# Fitting a helical minibinder to SecB

How does a small helical protein hold on to a surface that is part helix and part strand? On our target, the protein-export chaperone SecB from Alistipes, the helix presented aromatic rings, alanines and threonines, while the neighbouring strand offered backbone groups for hydrogen bonding. A binder had to accommodate both kinds of chemistry.

Here is the target: MTNEIAKFRFAGFSIRKSAIEIKNHNAIAPNMSLNLDLAGEHIVNECRYNLYMKVGVQDKSKSVKANIEVIGYYEFDNDCKEQELSDYFYINAPAILFPYVRAYLATLSTLSGLSNPIMIPTMNLTKFAEQLKENTTAR

And here is the 72-residue starting binder: SIVMELVREIWELANKLGKYPSEEQLKEIKEELEEIQEELKKENPKLGEVLKDFIDFLKSQADEKIEELKNQ

Computed backbone of the complex, before any changes:
């Protein structure tokens, strides 16, 4: 009987910044502006990866603005190959964390009394992989 | 409040997915998510609507982990 744990594992997250400003609770924002910044931290001696995700959202009328900063925590096996780690860090990790941030923002805006909650779209984050790789350090 | 407790439970279940759950625990997480989703629709329909995709995502993550365990 072999219970193998996945080689790359999401181990939780924390919210570093949660800010929402609402000037009009009835604002309708069909074309919300989204700014997404990614950075990473490879903790080599502990086989851990931290993903830093910063999300900024604002409607065109500037009636609603939100900024969320999140850290995703990941663990991986010490025998992972370099190409596997590259895929884990720059493709899998963002895809795992993004739904949590989207859900958090929808929850925050709903509970803050917005008539039209902030629902950022689902999206393929692979286009950010190169930026994330460039913004990832090892320590 | 009931709504805040339901939200807290969703986040607790999401965290459990990252703690090496057994197949039985994964099935329990799915069942609890379904119960929470139904209760949330009753207590705060708008929040239930906006969190539907997230709850579905968590259930799919549990399904993927169950499949990984069966293939080992």

All the structures and binding effects we will discuss were computed, and none was measured. Each mutant was built on the current lead, the best design up to that point, and compared with it. Edits always refer to the binder.

## The first helix and the target's strand

We began with W11F+G18A. Binder W11 lay against target F13, Y100, A103 and Y104, while G18 only grazed target F10 and A11. Against the starting design, this mutant won on predicted affinity and became the current lead.

The smaller ring kept all those partners except target Y100. The new alanine rested on target F10 and A11, and binder K19 gained a hydrogen bond to the backbone of target A11. Alanine also favors a helix more than glycine does, though either edit could have supplied the gain.

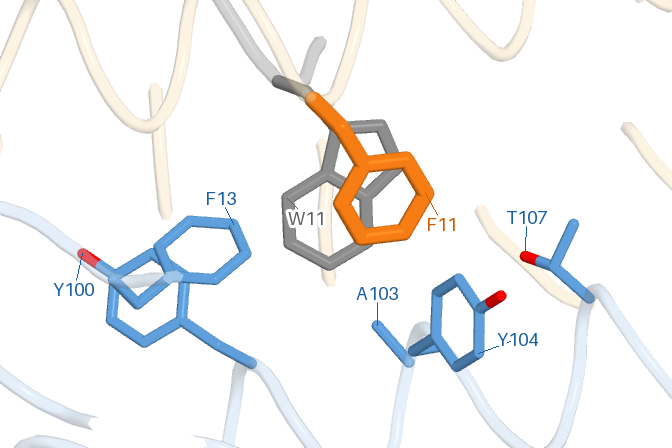
W11F beside target F13, Y100, A103 and Y104, with the old side chain gray, the new one orange and target residues blue. Dashes in these pictures mark polar contacts in a single prediction; the text goes by what most predictions agree on, which may be fewer bonds.

Next came N15K. The asparagine had leaned on target F13 and hydrogen-bonded to its backbone. The computed verdict was that the edit was detrimental. Lysine only brushed target F13, and the backbone bonds from binder positions 15 and 19 both disappeared. A new salt bridge between binder D53 and target R102 did not compensate, suggesting that the short amide suited this strand.

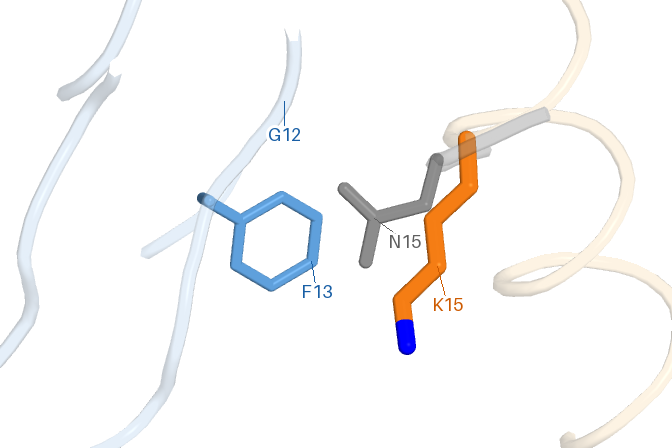
N15K beside target G12 and F13.

## Both sides of the hydrophobic patch

In the third helix we had L47Q+L58F. Binder L47 had covered target T107, T110 and L111, and L58 touched target Y100. With this pair, the modelled complex seemed far more loosely bound. Glutamine retained only target T110, while phenylalanine still met Y100. A polar amide probably made a poor cover for these methyl-bearing residues, although the larger ring may also have contributed.

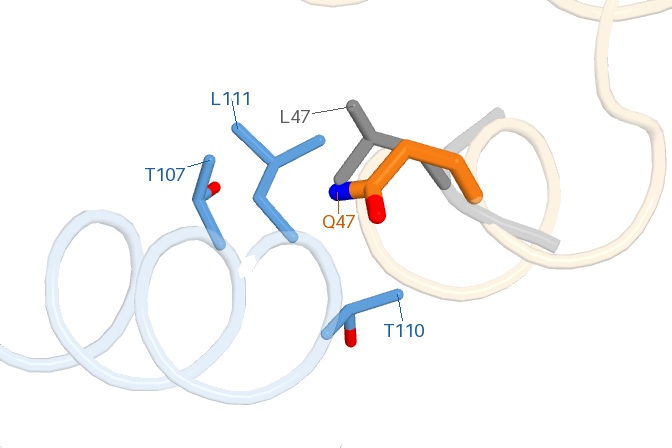
L47Q near target T107, T110 and L111.

Back in the first helix, F11A+A18D replaced the ring lying on target F13, A103 and Y104 and the methyl on target F10 and A11. With these edits introduced, predicted affinity fell sharply. No reliable bound arrangement emerged, so we could only infer that removing a large hydrophobe, putting a charge against the strand, or both, undermined the interface.

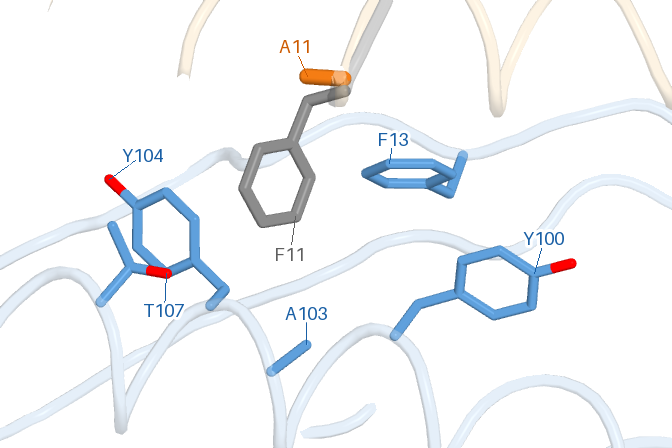
F11A laid onto the earlier design's pose, with target F13, Y100, A103 and Y104.

A18E+K19R changed that same alanine, together with the lysine bonded to the backbone of target A11. Against the current lead, it lost on predicted affinity. Glutamate still touched target F10 and A11, but arginine found no lasting partner. Perhaps the acid fitted poorly there or drew its new neighbour away from the target.

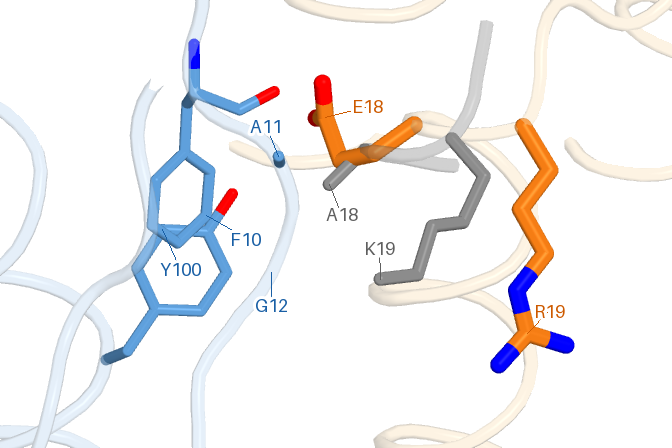
A18E+K19R near target F10, A11 and G12.

## The second helix and the interface margins

K41M altered a second-helix residue that had no persistent contact with the target. The calculation judged it beneficial, and it joined the current lead. Methionine made no lasting contact either, so the interface did not explain the gain. An effect on the binder's own fold was one possibility.

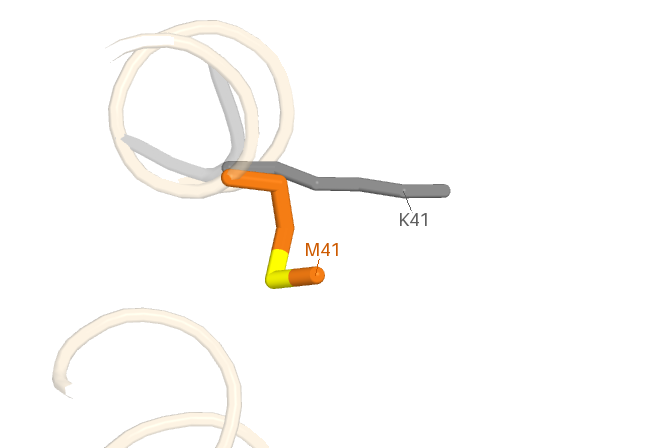
K41M, with no target residue close enough to draw.

Then came K19R+L47I. The lysine had bonded to the backbone of target A11, and the leucine had covered target T107, T110 and L111. The predicted complex seemed more tightly bound, and both edits were carried forward.

This time, with alanine next door, arginine kept the backbone bond, so it was not inherently unsuitable. Isoleucine stayed on target T110 and L111 but left T107. No new contact accounted for the improvement, and neither edit could be credited alone.

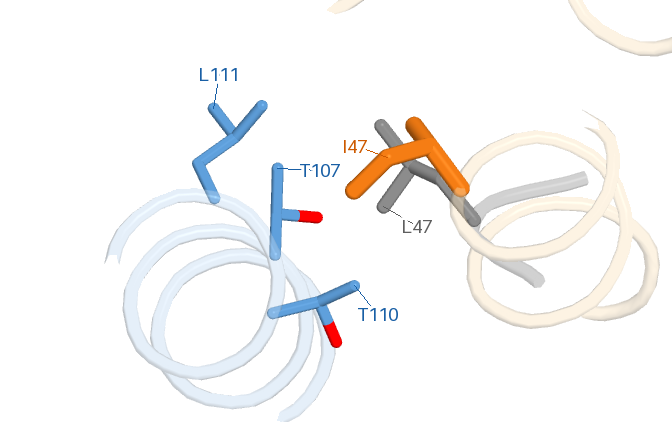
L47I near target T107, T110 and L111.

## Along the target's helix

Consider A14L+F54R. Binder A14 sat against target F13 and Y100, and F54 against target Y100 and A103. With the pair introduced, computed affinity dropped steeply. The mutant could not be placed on the target with confidence. Leucine may have crowded a small space, and arginine would have brought a charge into a largely nonpolar patch.

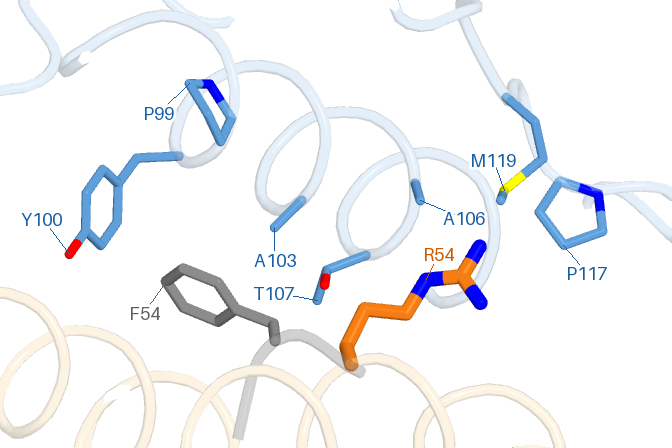
F54R near target P99, Y100, A103 and A106.

V50A+Q72L changed a valine resting on target A106 and P117, and the terminal glutamine touching target I5. Against the current lead, it lost heavily on predicted affinity. Leucine kept the contact with target I5, but alanine scarcely reached target A106 and M119, and binder K46 lost its bond to the backbone of target L114. The shorter side chain plausibly left this patch underfilled, though the terminal edit was not tested separately.

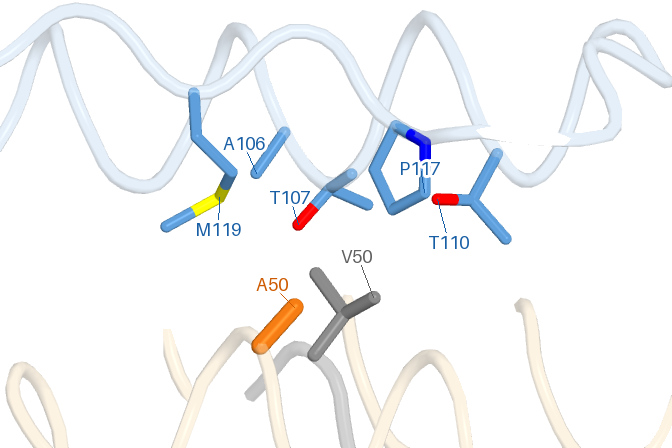
V50A near target A106, P117 and M119.

## The third helix and the target's N-terminus

In E64Y+N71Y, the original glutamate had touched target M1, and the asparagine target N3. The predicted effect was inconsequential, and the current lead stayed. Binder Y64 had no stable partner, while Y71 still met target N3. Offering rings to this possibly mobile end of the target apparently bought nothing overall.

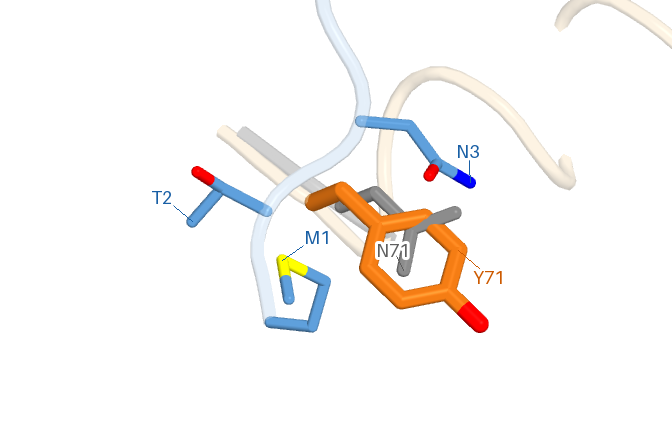
N71Y near target M1, T2 and N3.

L58I+E64K replaced the leucine on target Y100 and, again, the glutamate on target M1. The modelled complex seemed more loosely bound. Isoleucine still reached target Y100, but lysine lost M1, and binder A14 slipped off target F13. Since the M1 contact had also vanished in the tyrosine mutant without a net penalty, altered branching at 58 or the charge reversal seemed likelier causes.

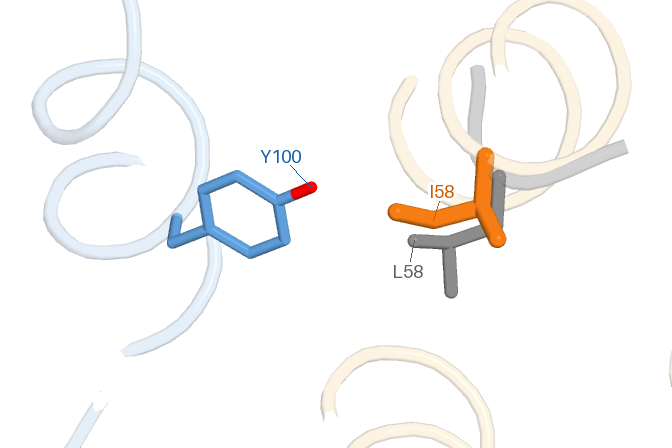
L58I beside target Y100.

With L51Q+E68S, we changed a leucine lying on target T107 and a glutamate that skimmed target N3, E4 and I5. Predicted affinity fell. Serine lost those faint contacts, while glutamine formed a hydrogen bond to target T107. That bond may not have repaid the cost of taking an amide out of water and giving up leucine's nonpolar surface.

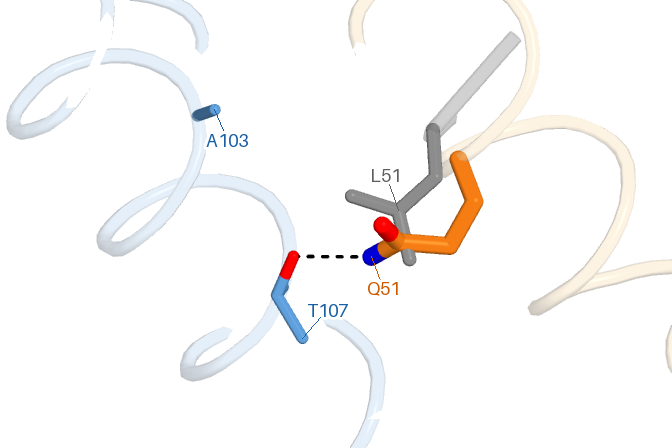
L51Q near target A103 and T107.

## Where the strand and helix meet the binder

R19Y+L51R took away the arginine bonded to the backbone of target A11 and the leucine on target T107. Against the current lead, it lost by a wide margin in predicted affinity. No trustworthy complex was obtained. A charge at 51 being unwelcome would fit the glutamine result, but tyrosine might also have failed to replace the backbone bond.

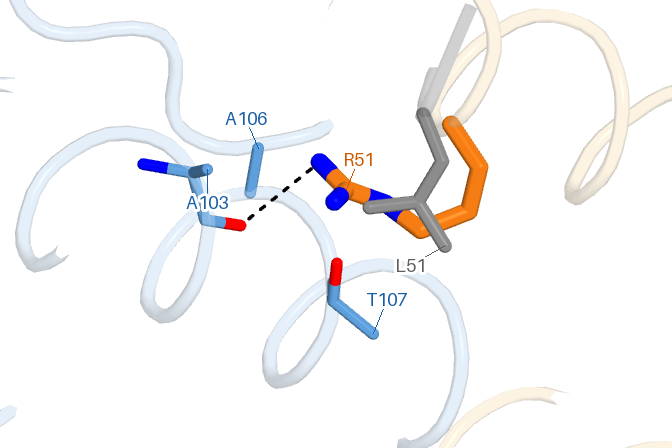
L51R near target A103, A106 and T107.

N15W+Q72F put aromatic rings in place of the asparagine bonded to the backbone of target F13 and the glutamine touching target I5. The computed verdict was strongly detrimental. Tryptophan lay on target G12 and F13 without the hydrogen bond, and phenylalanine shifted to target E4. As with lysine at 15, losing that bond was a plausible cause, although both mutants with a hydrophobic residue at 72 had now fared badly too.

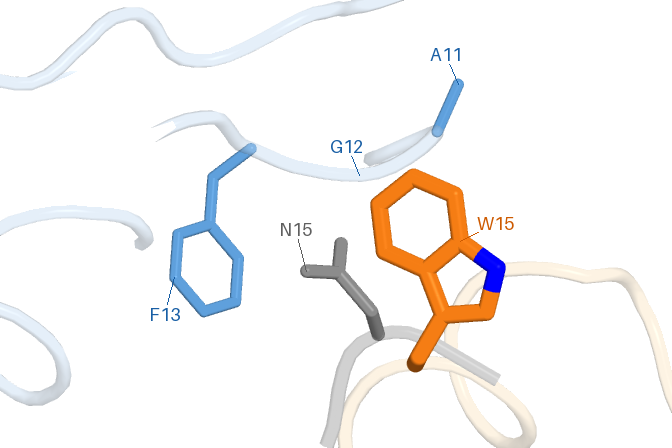
N15W beside target A11, G12 and F13.

A14V+E68S revisited the alanine against target F13 and Y100 and the glutamate skimming the target's N-terminus. The predicted complex seemed much more loosely bound. Valine kept both partners and serine grazed target N3 and E4, but binder N15 no longer rested against target F13. Together with the leucine mutant, this suggested little spare room at 14, though E68S had also appeared in another losing pair.

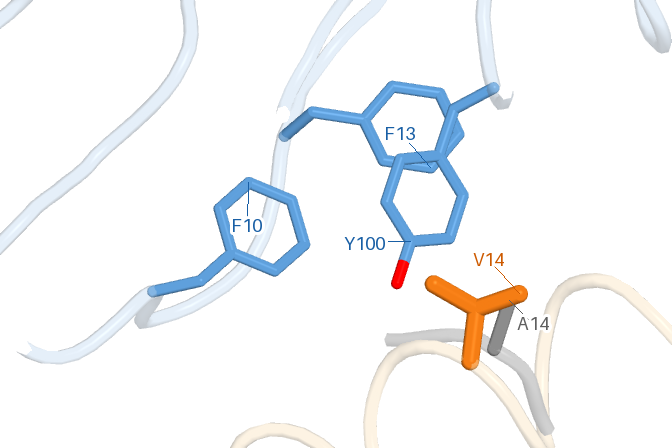
A14V near target F10, F13 and Y100.

## Outside the contact surface

L17I+E43L changed residues in the first and second helices, neither in steady contact with the target. With them introduced, predicted affinity rose, and this mutant became the current lead. The new side chains also lacked lasting target contacts, leaving the gain unexplained by the interface. Better packing within the binder was conceivable.

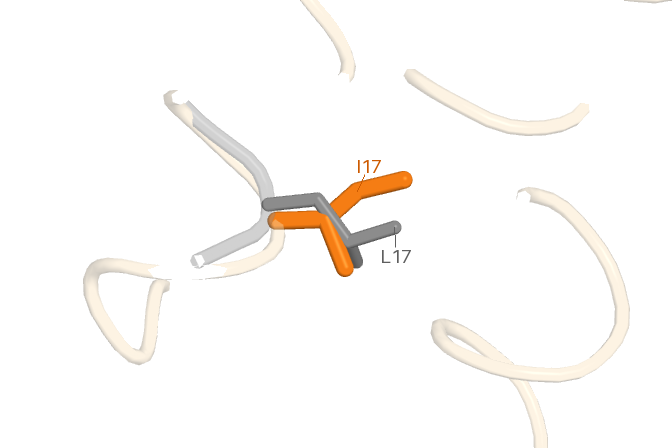
L17I, with no target residue close enough to draw.

## What this surface asks of a binder

That mutant was the best overall, carrying W11F, L17I, G18A, K19R, K41M, E43L and L47I. It was predicted to bind far better than the starting design, through a confidently modelled interface.

Its sequence was: SIVMELVREIFELANKIARYPSEEQLKEIKEELEEIQEELMKLNPKIGEVLKDFIDFLKSQADEKIEELKNQ

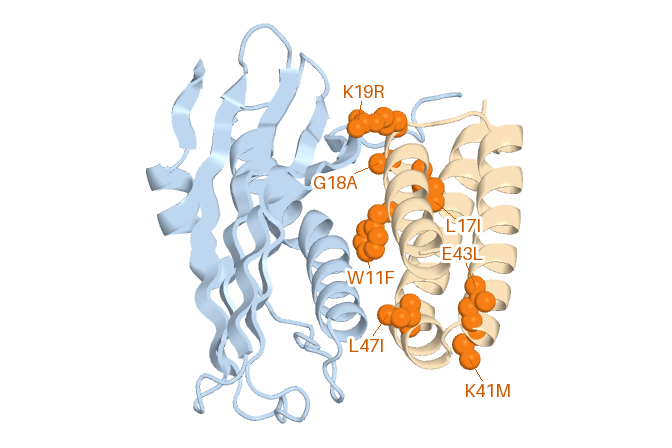
The final complex, with the target pale blue, the binder pale orange and side chains that differ from the start shown as orange spheres.

The predictions favored a nonpolar face against the target's helix. Binder F11 met target F13, A103 and Y104, while binder F54 and F57 flanked target Y100. Aliphatic side chains completed the face, with binder V7 and I47 on target L111, and binder V50 on target A106, T110 and P117.

Along the strand, they favored small alanines at binder positions 14 and 18, asparagine at 15 bonding to the backbone of target F13, and arginine or lysine at 19 bonding to that of target A11. At the other edge, binder K46 reached the backbone of target L114 and S115. Hydrophobic residues at binder positions 41 and 43 accompanied gains without steady target contact.

Most edits came in pairs, so the cautions are tentative. The predictions argued against shrinking binder positions 11 or 50 to alanine, enlarging 14, putting an acid at 18, or placing polar or charged side chains at 47, 51 or 54. The most direct warning, from an edit made alone, was against giving up the asparagine at 15.